Nanobody variants against a Flavobacteriales aspartate kinase

Target, aspartate kinase (possibly a single domain): MDQKTITLNKGEYVFCSIKDINDINMIDIVSSFKESEGYSIIISKEEAIKNSLHFYFVSAWITLEINSSLDSIGLTSAFSKELTEAGISCNVLAGYHHDHIFVPYHKKAKAMKILGDLFTSKK

Starting nanobody, numbered sequentially along the chain: QVQLQESGGGLEQPGGSLRLSCATSGVISRFFLMGWYRQAPGKQRELVATFHRNSDDYYADFVEGRFTISRDNAKNTVYLQMNGLRPEDTAVYYCHAVESRPGGPDTERYWGQGTQVTVSS

The predicted pose of the binder on its target:
Amino acid sequence: MDQKTITLNKGEYVFCSIKDINDINMIDIVSSFKESEGYSIIISKEEAIKNSLHFYFVSAWITLEINSSLDSIGLTSAFSKELTEAGISCNVLAGYHHDHIFVPYHKKAKAMKILGDLFTSKK
Amino acid sequence: QVQLQESGGGLEQPGGSLRLSCATSGVISRFFLMGWYRQAPGKQRELVATFHRNSDDYYADFVEGRFTISRDNAKNTVYLQMNGLRPEDTAVYYCHAVESRPGGPDTERYWGQGTQVTVSS
């Protein structure tokens, strides 16, 4: 089969909102997105606690190792639909090289199975 | 506006125990984070233990299972049970609390005055 189509990254990750991106060491930030309220960041749970940041959603970080085009139609819809039908919330980050998915941490094993089955059958 | 008052510090022998208390003038449930920091002479203030509303309790590595954070919501008080005390635990211990401001992401941060813990060698 395909060697590696999805990767479960180690650790717990959270979404936070901050006013000044410089308040957090950049090496600790997994992702940042500028919004009108400030910066939406993804950071490890441990670093968020150390920086006294608010969060309400603890997630697992899954990387889709398959190459995807940023102009592709339907890829995000396909895996989001499968996860939603399984009762798993899904937050998607489109990287230059890969899509990344954040799911509830306690549902990471189920999410990995669903995504693994999806991408194997789609090939 | 919110007042934090620590108590329970003092002098102890190695291996001994102390229970620190932090009484708040506000309702504890309004804070998404509460906990304890410490500062030894000549050192930077460092995190000891915290509650976060949406996580398990956090303990710094140097705690090594010796301390336990807890709270009594009815008394609006947070505690730090310190067992197996070592001379390296000698420091001023500060209570800390953080709440969101309306319209976030701004926060309001509160510190107590500190309570001295001294562990003789």
């Amino acid at each position: 089969m395909d060697q590696k189509t999805i990767t479960l990254n180690k650790g717990e990750y959270v979404f936070c909102s901050i006013k000044d991106i410089n308040d957090i060491n950049m090496i600790d930030i997994v992702s940042s997105f500028k919004e009108s309220e400030g910066y939406s960041i993804i950071i490890s749970k441990e670093e968020a606690i150390k920086n006294s940041l608010h969060f309400y959603f603890v997630s697992a970080w899954i990387t889709l190792e398959i190459n995807s085009s940023l102009d592709s139609i339907g890829l995000t819809s396909a895996f989001s639909k499968e996860l939603t039908e399984a009762g798993i919330s899904c937050n998607v980050l489109a990287g230059y090289h890969h899509d990344h998915i954040f799911v509830p941490y306690h549902k990471k094993a189920k999410a990995m199975k669903i995504l693994g089955d999806l991408f194997t059958s789609k090939k | 506006q919110v007042q934090l008052q620590e108590s329970g510090g003092g002098l102890e022998q190695p291996g001994g125990s102390l229970r620190l208390s932090c009484a708040t003038s506000g309702v504890i449930s309004r804070f998404f984070l509460m906990g304890w920091y410490r500062q030894a002479p000549g050192k930077q203030r460092e995190l000891v233990a915290t509650f976060h509303r949406n996580s398990d309790d956090y303990y710094a590595d140097f705690v090594e299972g010796r301390f336990t954070i807890s709270r009594d919501n009815a008394k609006n008080t947070v505690y730090l049970q310190m067992n197996g005390l070592r001379p390296e635990d000698t420091a001023v211990y500060y209570c800390h609390a953080v709440e969101s401001r309306p319209g976030g992401p701004d926060t309001e941060r509160y510190w107590g005055q500190g309570t001295q813990v001294t562990v003789s060698s």

All structures and changes in binding described here were computed rather than measured.

1. It seemed from modelling that S55->N, placed in the starting design, was unfavorable to binding. Binder S55, in CDR2, had hydrogen-bonded to target K45 and rested against target F55. The mutant could not be placed reliably on the target; perhaps the larger amide lacked room. The starting sequence remained the working design.

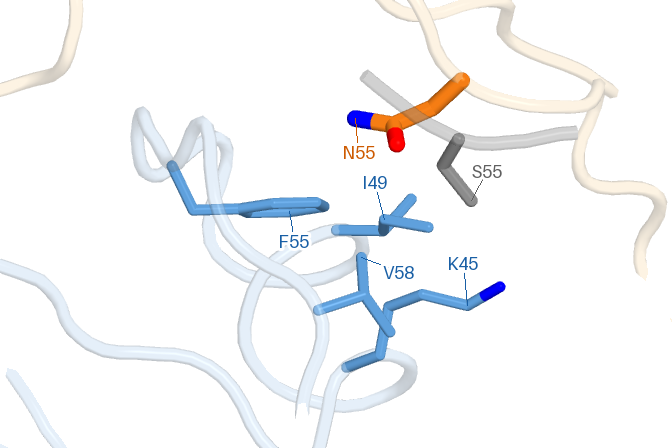
S55->N is overlaid on the earlier pose, with the old side chain gray, the new one orange, and target K45, I49, F55 and V58 blue. Each close-up shows one of several predicted models, with close polar atoms joined by dashes; a bond that most other predictions lack is treated as absent in the text.

2. With L33->Y in place, predicted binding rose. This CDR1 leucine had touched target S52. Tyrosine kept that contact and also reached target I49, packing against it and hydrogen-bonding to its backbone. The added reach apparently outweighed the contacts lost between binder F32 and target S52 and between binder P105 and target K19. This mutant became the working design.

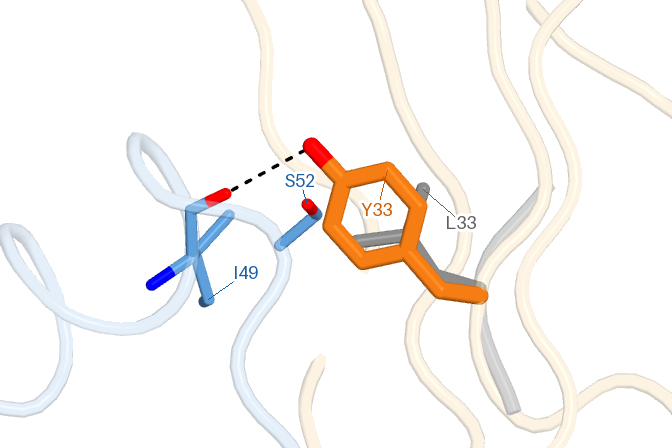
L33->Y is shown beside target I49 and S52.

3. The modelled interface after F32->H was plausibly far less stable. Binder F32, in CDR1, had lain against target L53 and H54, whereas the mutant had no convincing bound arrangement. Histidine retained a ring, but a smaller and more polar one, which may have suited this loop poorly. The change was dropped.

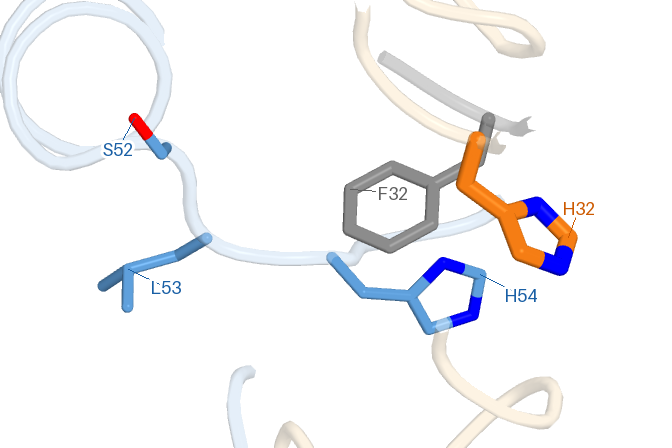
F32->H is shown with target S52, L53 and H54.

4. Modelling suggested that, upon F32->N/Y33->S/Y58->F/D106->N, the binder lost much of its affinity for the target. The changes removed the CDR1 rings that had covered target I49, S52, L53 and H54. They also took the hydroxyl from binder Y58, beside target I49 and K50, and the charge from binder D106, which had formed a salt bridge with target K19. No dependable pose emerged, no single change could be blamed, and none was kept.

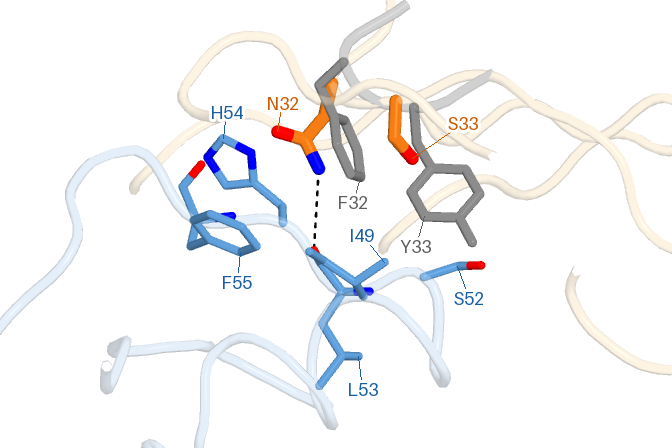
F32->N/Y33->S is shown with target I49, S52, L53, H54 and F55.

5. The predicted effect of Y33->P/T50->I/N54->Q/P105->L was that binding got much weaker. Binder Y33 and N54 had hydrogen-bonded to the target backbone at I49 and F55, respectively. Binder T50 had grazed target I49, and binder P105 had met target S17 and E37. Proline at position 33 might have strained CDR1, but the mutant's placement was uncertain and the effects could not be separated. The working design stood.

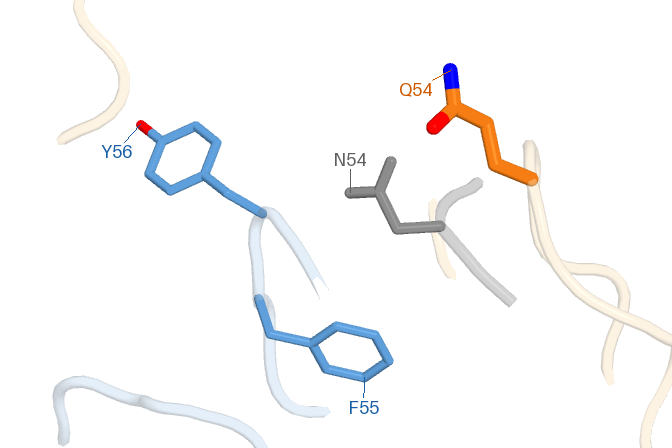
N54->Q is overlaid on the earlier pose near target F55 and Y56.

6. It seemed that N54->V, placed in the working design, was highly unfavorable to predicted binding. Besides bonding to the backbone of target F55, this CDR2 asparagine had packed against target F55 and Y56. Valine gave no trustworthy complex. Being short and branched close to the backbone, it may have fitted poorly against these aromatic residues, and it was discarded.

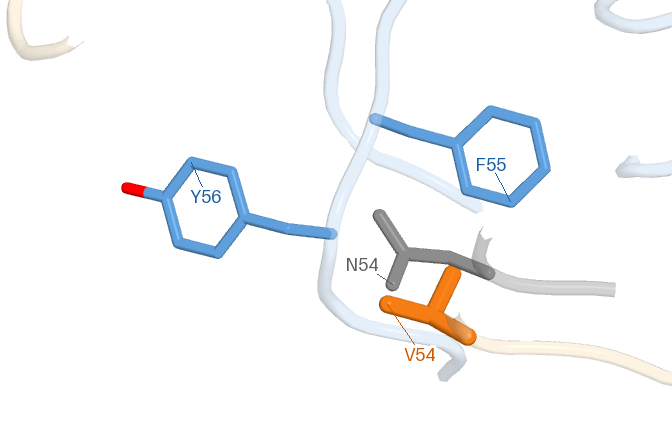
N54->V is shown beside target F55 and Y56.

7. With D106->I in place, computed binding stayed about level. Binder D106, in CDR3, had leaned on target K19 and paired with its charge, while isoleucine made no lasting contact. The salt bridge therefore appeared to contribute little, as often happens when water competes for both charges. The working design kept D106.

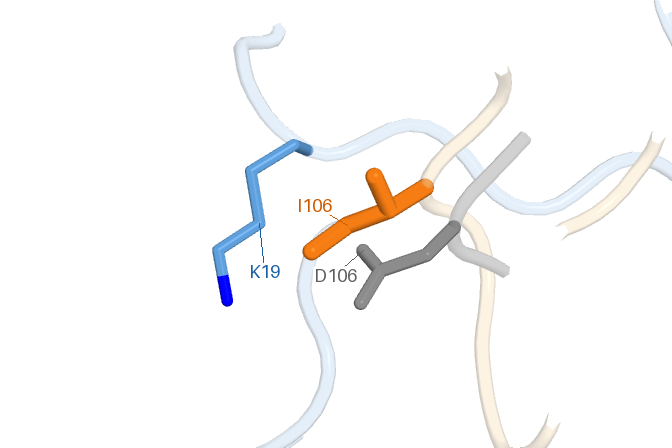
D106->I is shown with target K19.

8. The predicted interface after H96->N was plausibly much less stable. Binder H96, at the base of CDR3, had only brushed target S52, yet the mutant had no well-defined pose. So slight a contact did not explain the loss; histidine may have helped support the binder's own loops. It was retained.

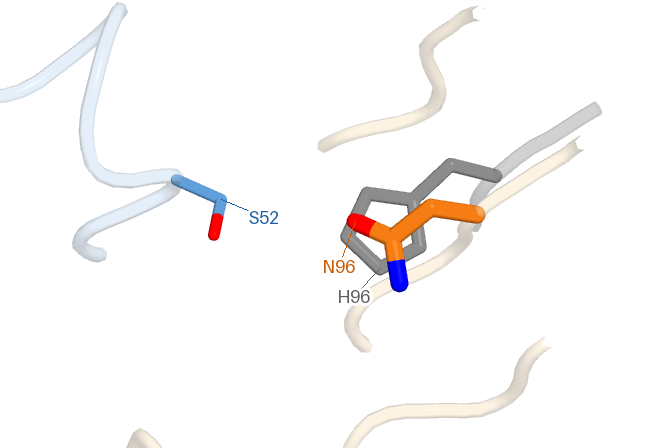
H96->N is shown near target S52.

9. Modelling suggested that, upon S55->A, the binder retained its affinity for the target. Alanine touched target F55 as serine had, while binder F32 and P105 regained their contacts with target S52 and K19, respectively. Read alongside the asparagine mutant, this implied that small size mattered more here than the hydroxyl. With no clear gain, serine stayed.

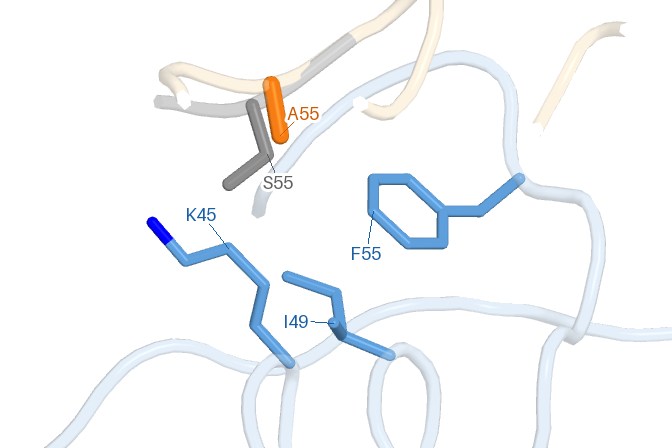
S55->A is shown among target K45, I49 and F55.

10. The expected effect of N54->Y was that binding got stronger. Tyrosine gave up the hydrogen bond to the backbone of target F55 but still lay against target F55 and Y56. Binder S55 also gained packing against target K45, and binder P105 against target K19. A broad ring probably suited the aromatic patch, which suggested that valine had suffered from its shape more than from the missing bond. The change entered the working design.

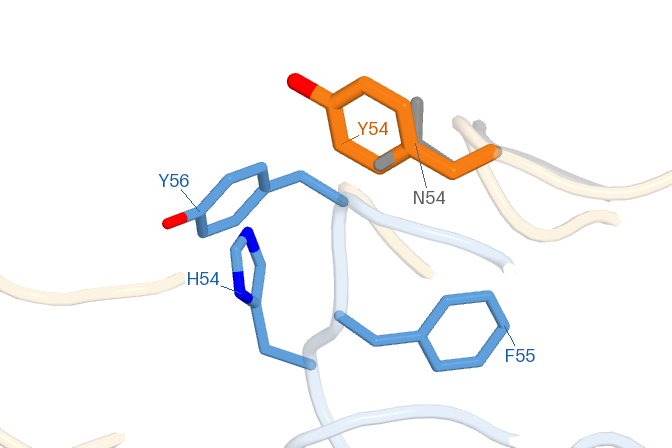
N54->Y is shown with target H54, F55 and Y56.

11. It seemed that Y33->L/V98->A/S100->L/T107->P, placed in the working design, was favorable to predicted binding. Restoring leucine at binder position 33 preserved packing against target I49 but gave up the backbone bond and the contact with target S52. In CDR3, L100 settled against target H54, which serine had only skimmed. Binder A98 grazed target S52 as valine had, and binder P107 now grazed it too. Elsewhere, binder Y37 bonded to the backbone of target K50, and binder F32 and T50 packed against target S52 and I49, respectively. Binder D106 lost its salt bridge, and binder R109 its bond to the backbone of target S52. Wider packing may have outweighed these losses, although no change could be credited alone. All four were carried forward.

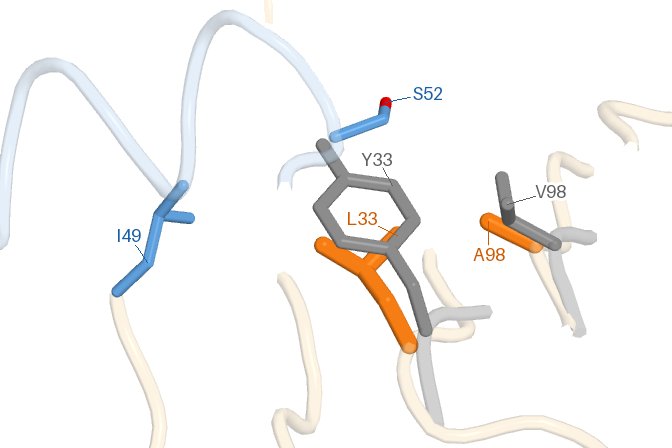
Y33->L/V98->A is shown beside target I49 and S52.

12. With F32->V/Y54->I/H96->V/R109->S in place, predicted binding fell sharply. The rings of binder F32 and Y54 had together covered target S52 through Y56. Binder H96 had by now been hydrogen-bonded to target S52, and binder R109 to the backbone of target N51. The mutant found no reliable pose, possibly because both ring packing and polar contacts were disturbed, and it was set aside.

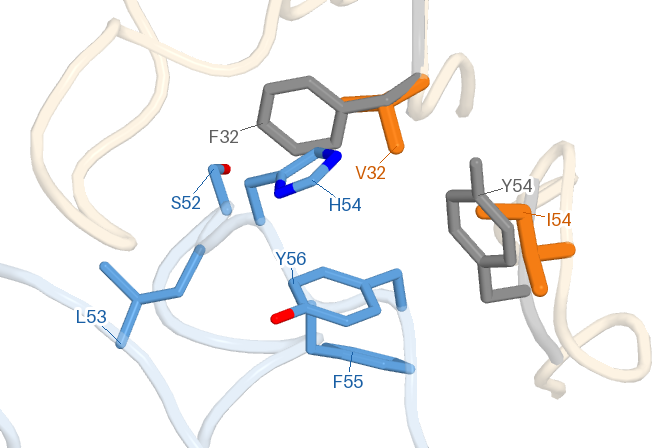
F32->V/Y54->I is overlaid on the earlier pose along target S52 through Y56.

13. The computed interface after F32->Y/Y54->G/D56->Y/L100->A was plausibly far less stable. Glycine and alanine removed bulk that had met target H54, F55 and Y56. The new tyrosines added a hydroxyl at binder position 32 and a large ring where binder D56 had lightly touched target K45. Lost packing or crowding could have been responsible, but no credible complex was available to distinguish them. The working design was unchanged.

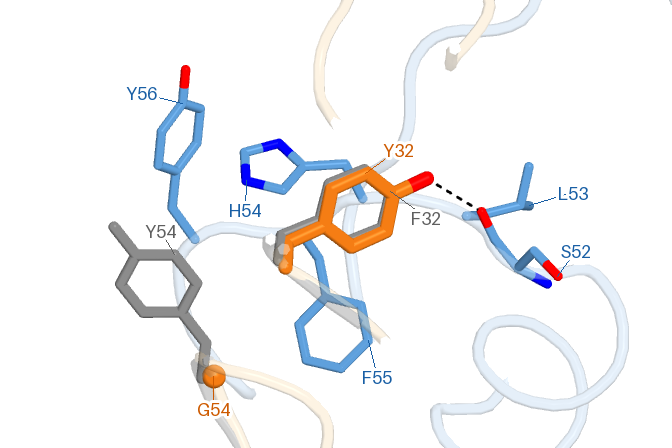
F32->Y/Y54->G is shown along target S52 through Y56.

14. Modelling suggested that, upon L33->E, the binder lost a great deal of affinity for the target. Leucine had rested on target I49, while glutamate left the binder's placement unresolved. Both leucine and tyrosine had offered nonpolar surface here, so burying a charge against isoleucine was probably costly. Leucine stayed.

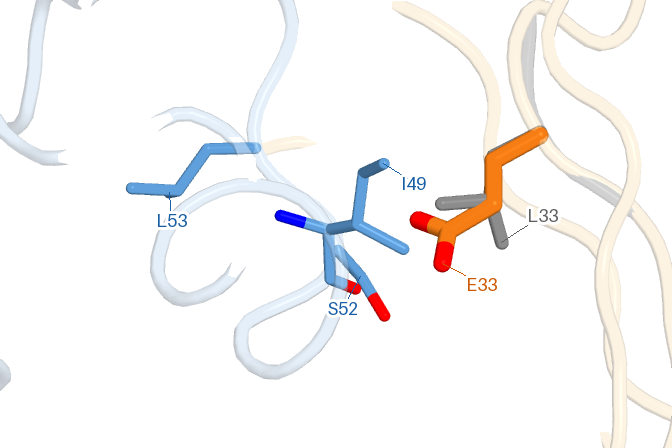
L33->E is overlaid on the earlier pose near target I49, S52 and L53.

15. The predicted effect of F32->A was that binding got far weaker. The binder's phenyl ring had spanned target S52, L53 and H54, and without it no convincing pose appeared. Together with the histidine mutant, this pointed to a need for both size and nonpolar character. Phenylalanine was kept.

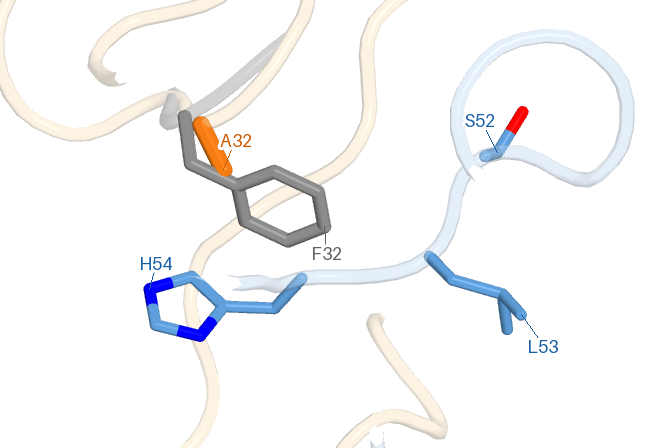
F32->A is shown with target S52, L53 and H54.

16. It seemed that S55->R, placed in the working design, was strongly unfavorable to modelled binding. Serine had nestled against target K45 and F55, hydrogen-bonding to the lysine, whereas the mutant could not be positioned with confidence. Arginine probably crowded the site and may have repelled target K45, so it was not adopted.

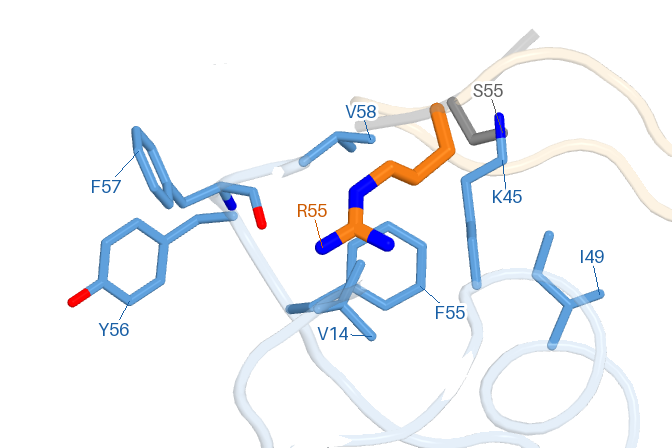
S55->R is overlaid on the earlier pose among target residues including K45, I49, F55 and Y56.

The best design was mutant 11, which differed from the start by N54->Y/V98->A/S100->L/T107->P. It was predicted to bind far better than the starting nanobody, with moderate confidence in its interface.

Final sequence: QVQLQESGGGLEQPGGSLRLSCATSGVISRFFLMGWYRQAPGKQRELVATFHRYSDDYYADFVEGRFTISRDNAKNTVYLQMNGLRPEDTAVYYCHAAELRPGGPDPERYWGQGTQVTVSS

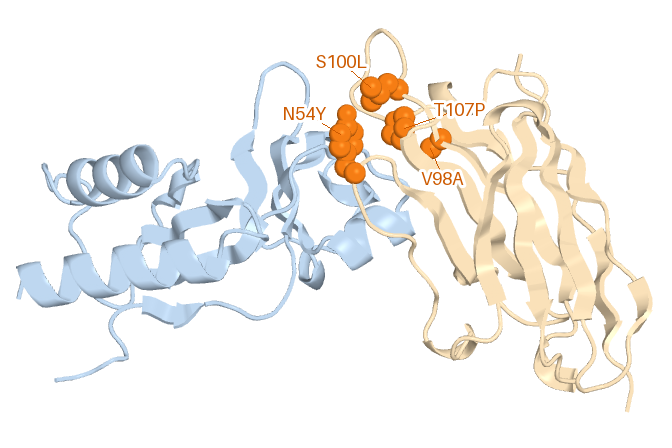
The final complex is shown with the target pale blue, the binder pale orange, and the side chains of N54->Y/V98->A/S100->L/T107->P as orange spheres.

Overall, the predictions favored a binder that covered the target loop from S52 to Y56 with aromatic rings, phenylalanine at binder position 32 and tyrosine at 54. They also favored an uncharged, largely nonpolar side chain at binder position 33 against target I49, a small one at binder position 55, and histidine at 96. Binder L100, against target H54, was supported only as part of a group. Binder Y37, H52 and Y58 supplied hydrogen bonds but were never varied alone, while the salt bridge to target K19 appeared dispensable. The binder changes to avoid, by these predictions, were a smaller or more polar residue at 32, glutamate at 33, valine at 54, added bulk at 55 and asparagine at 96.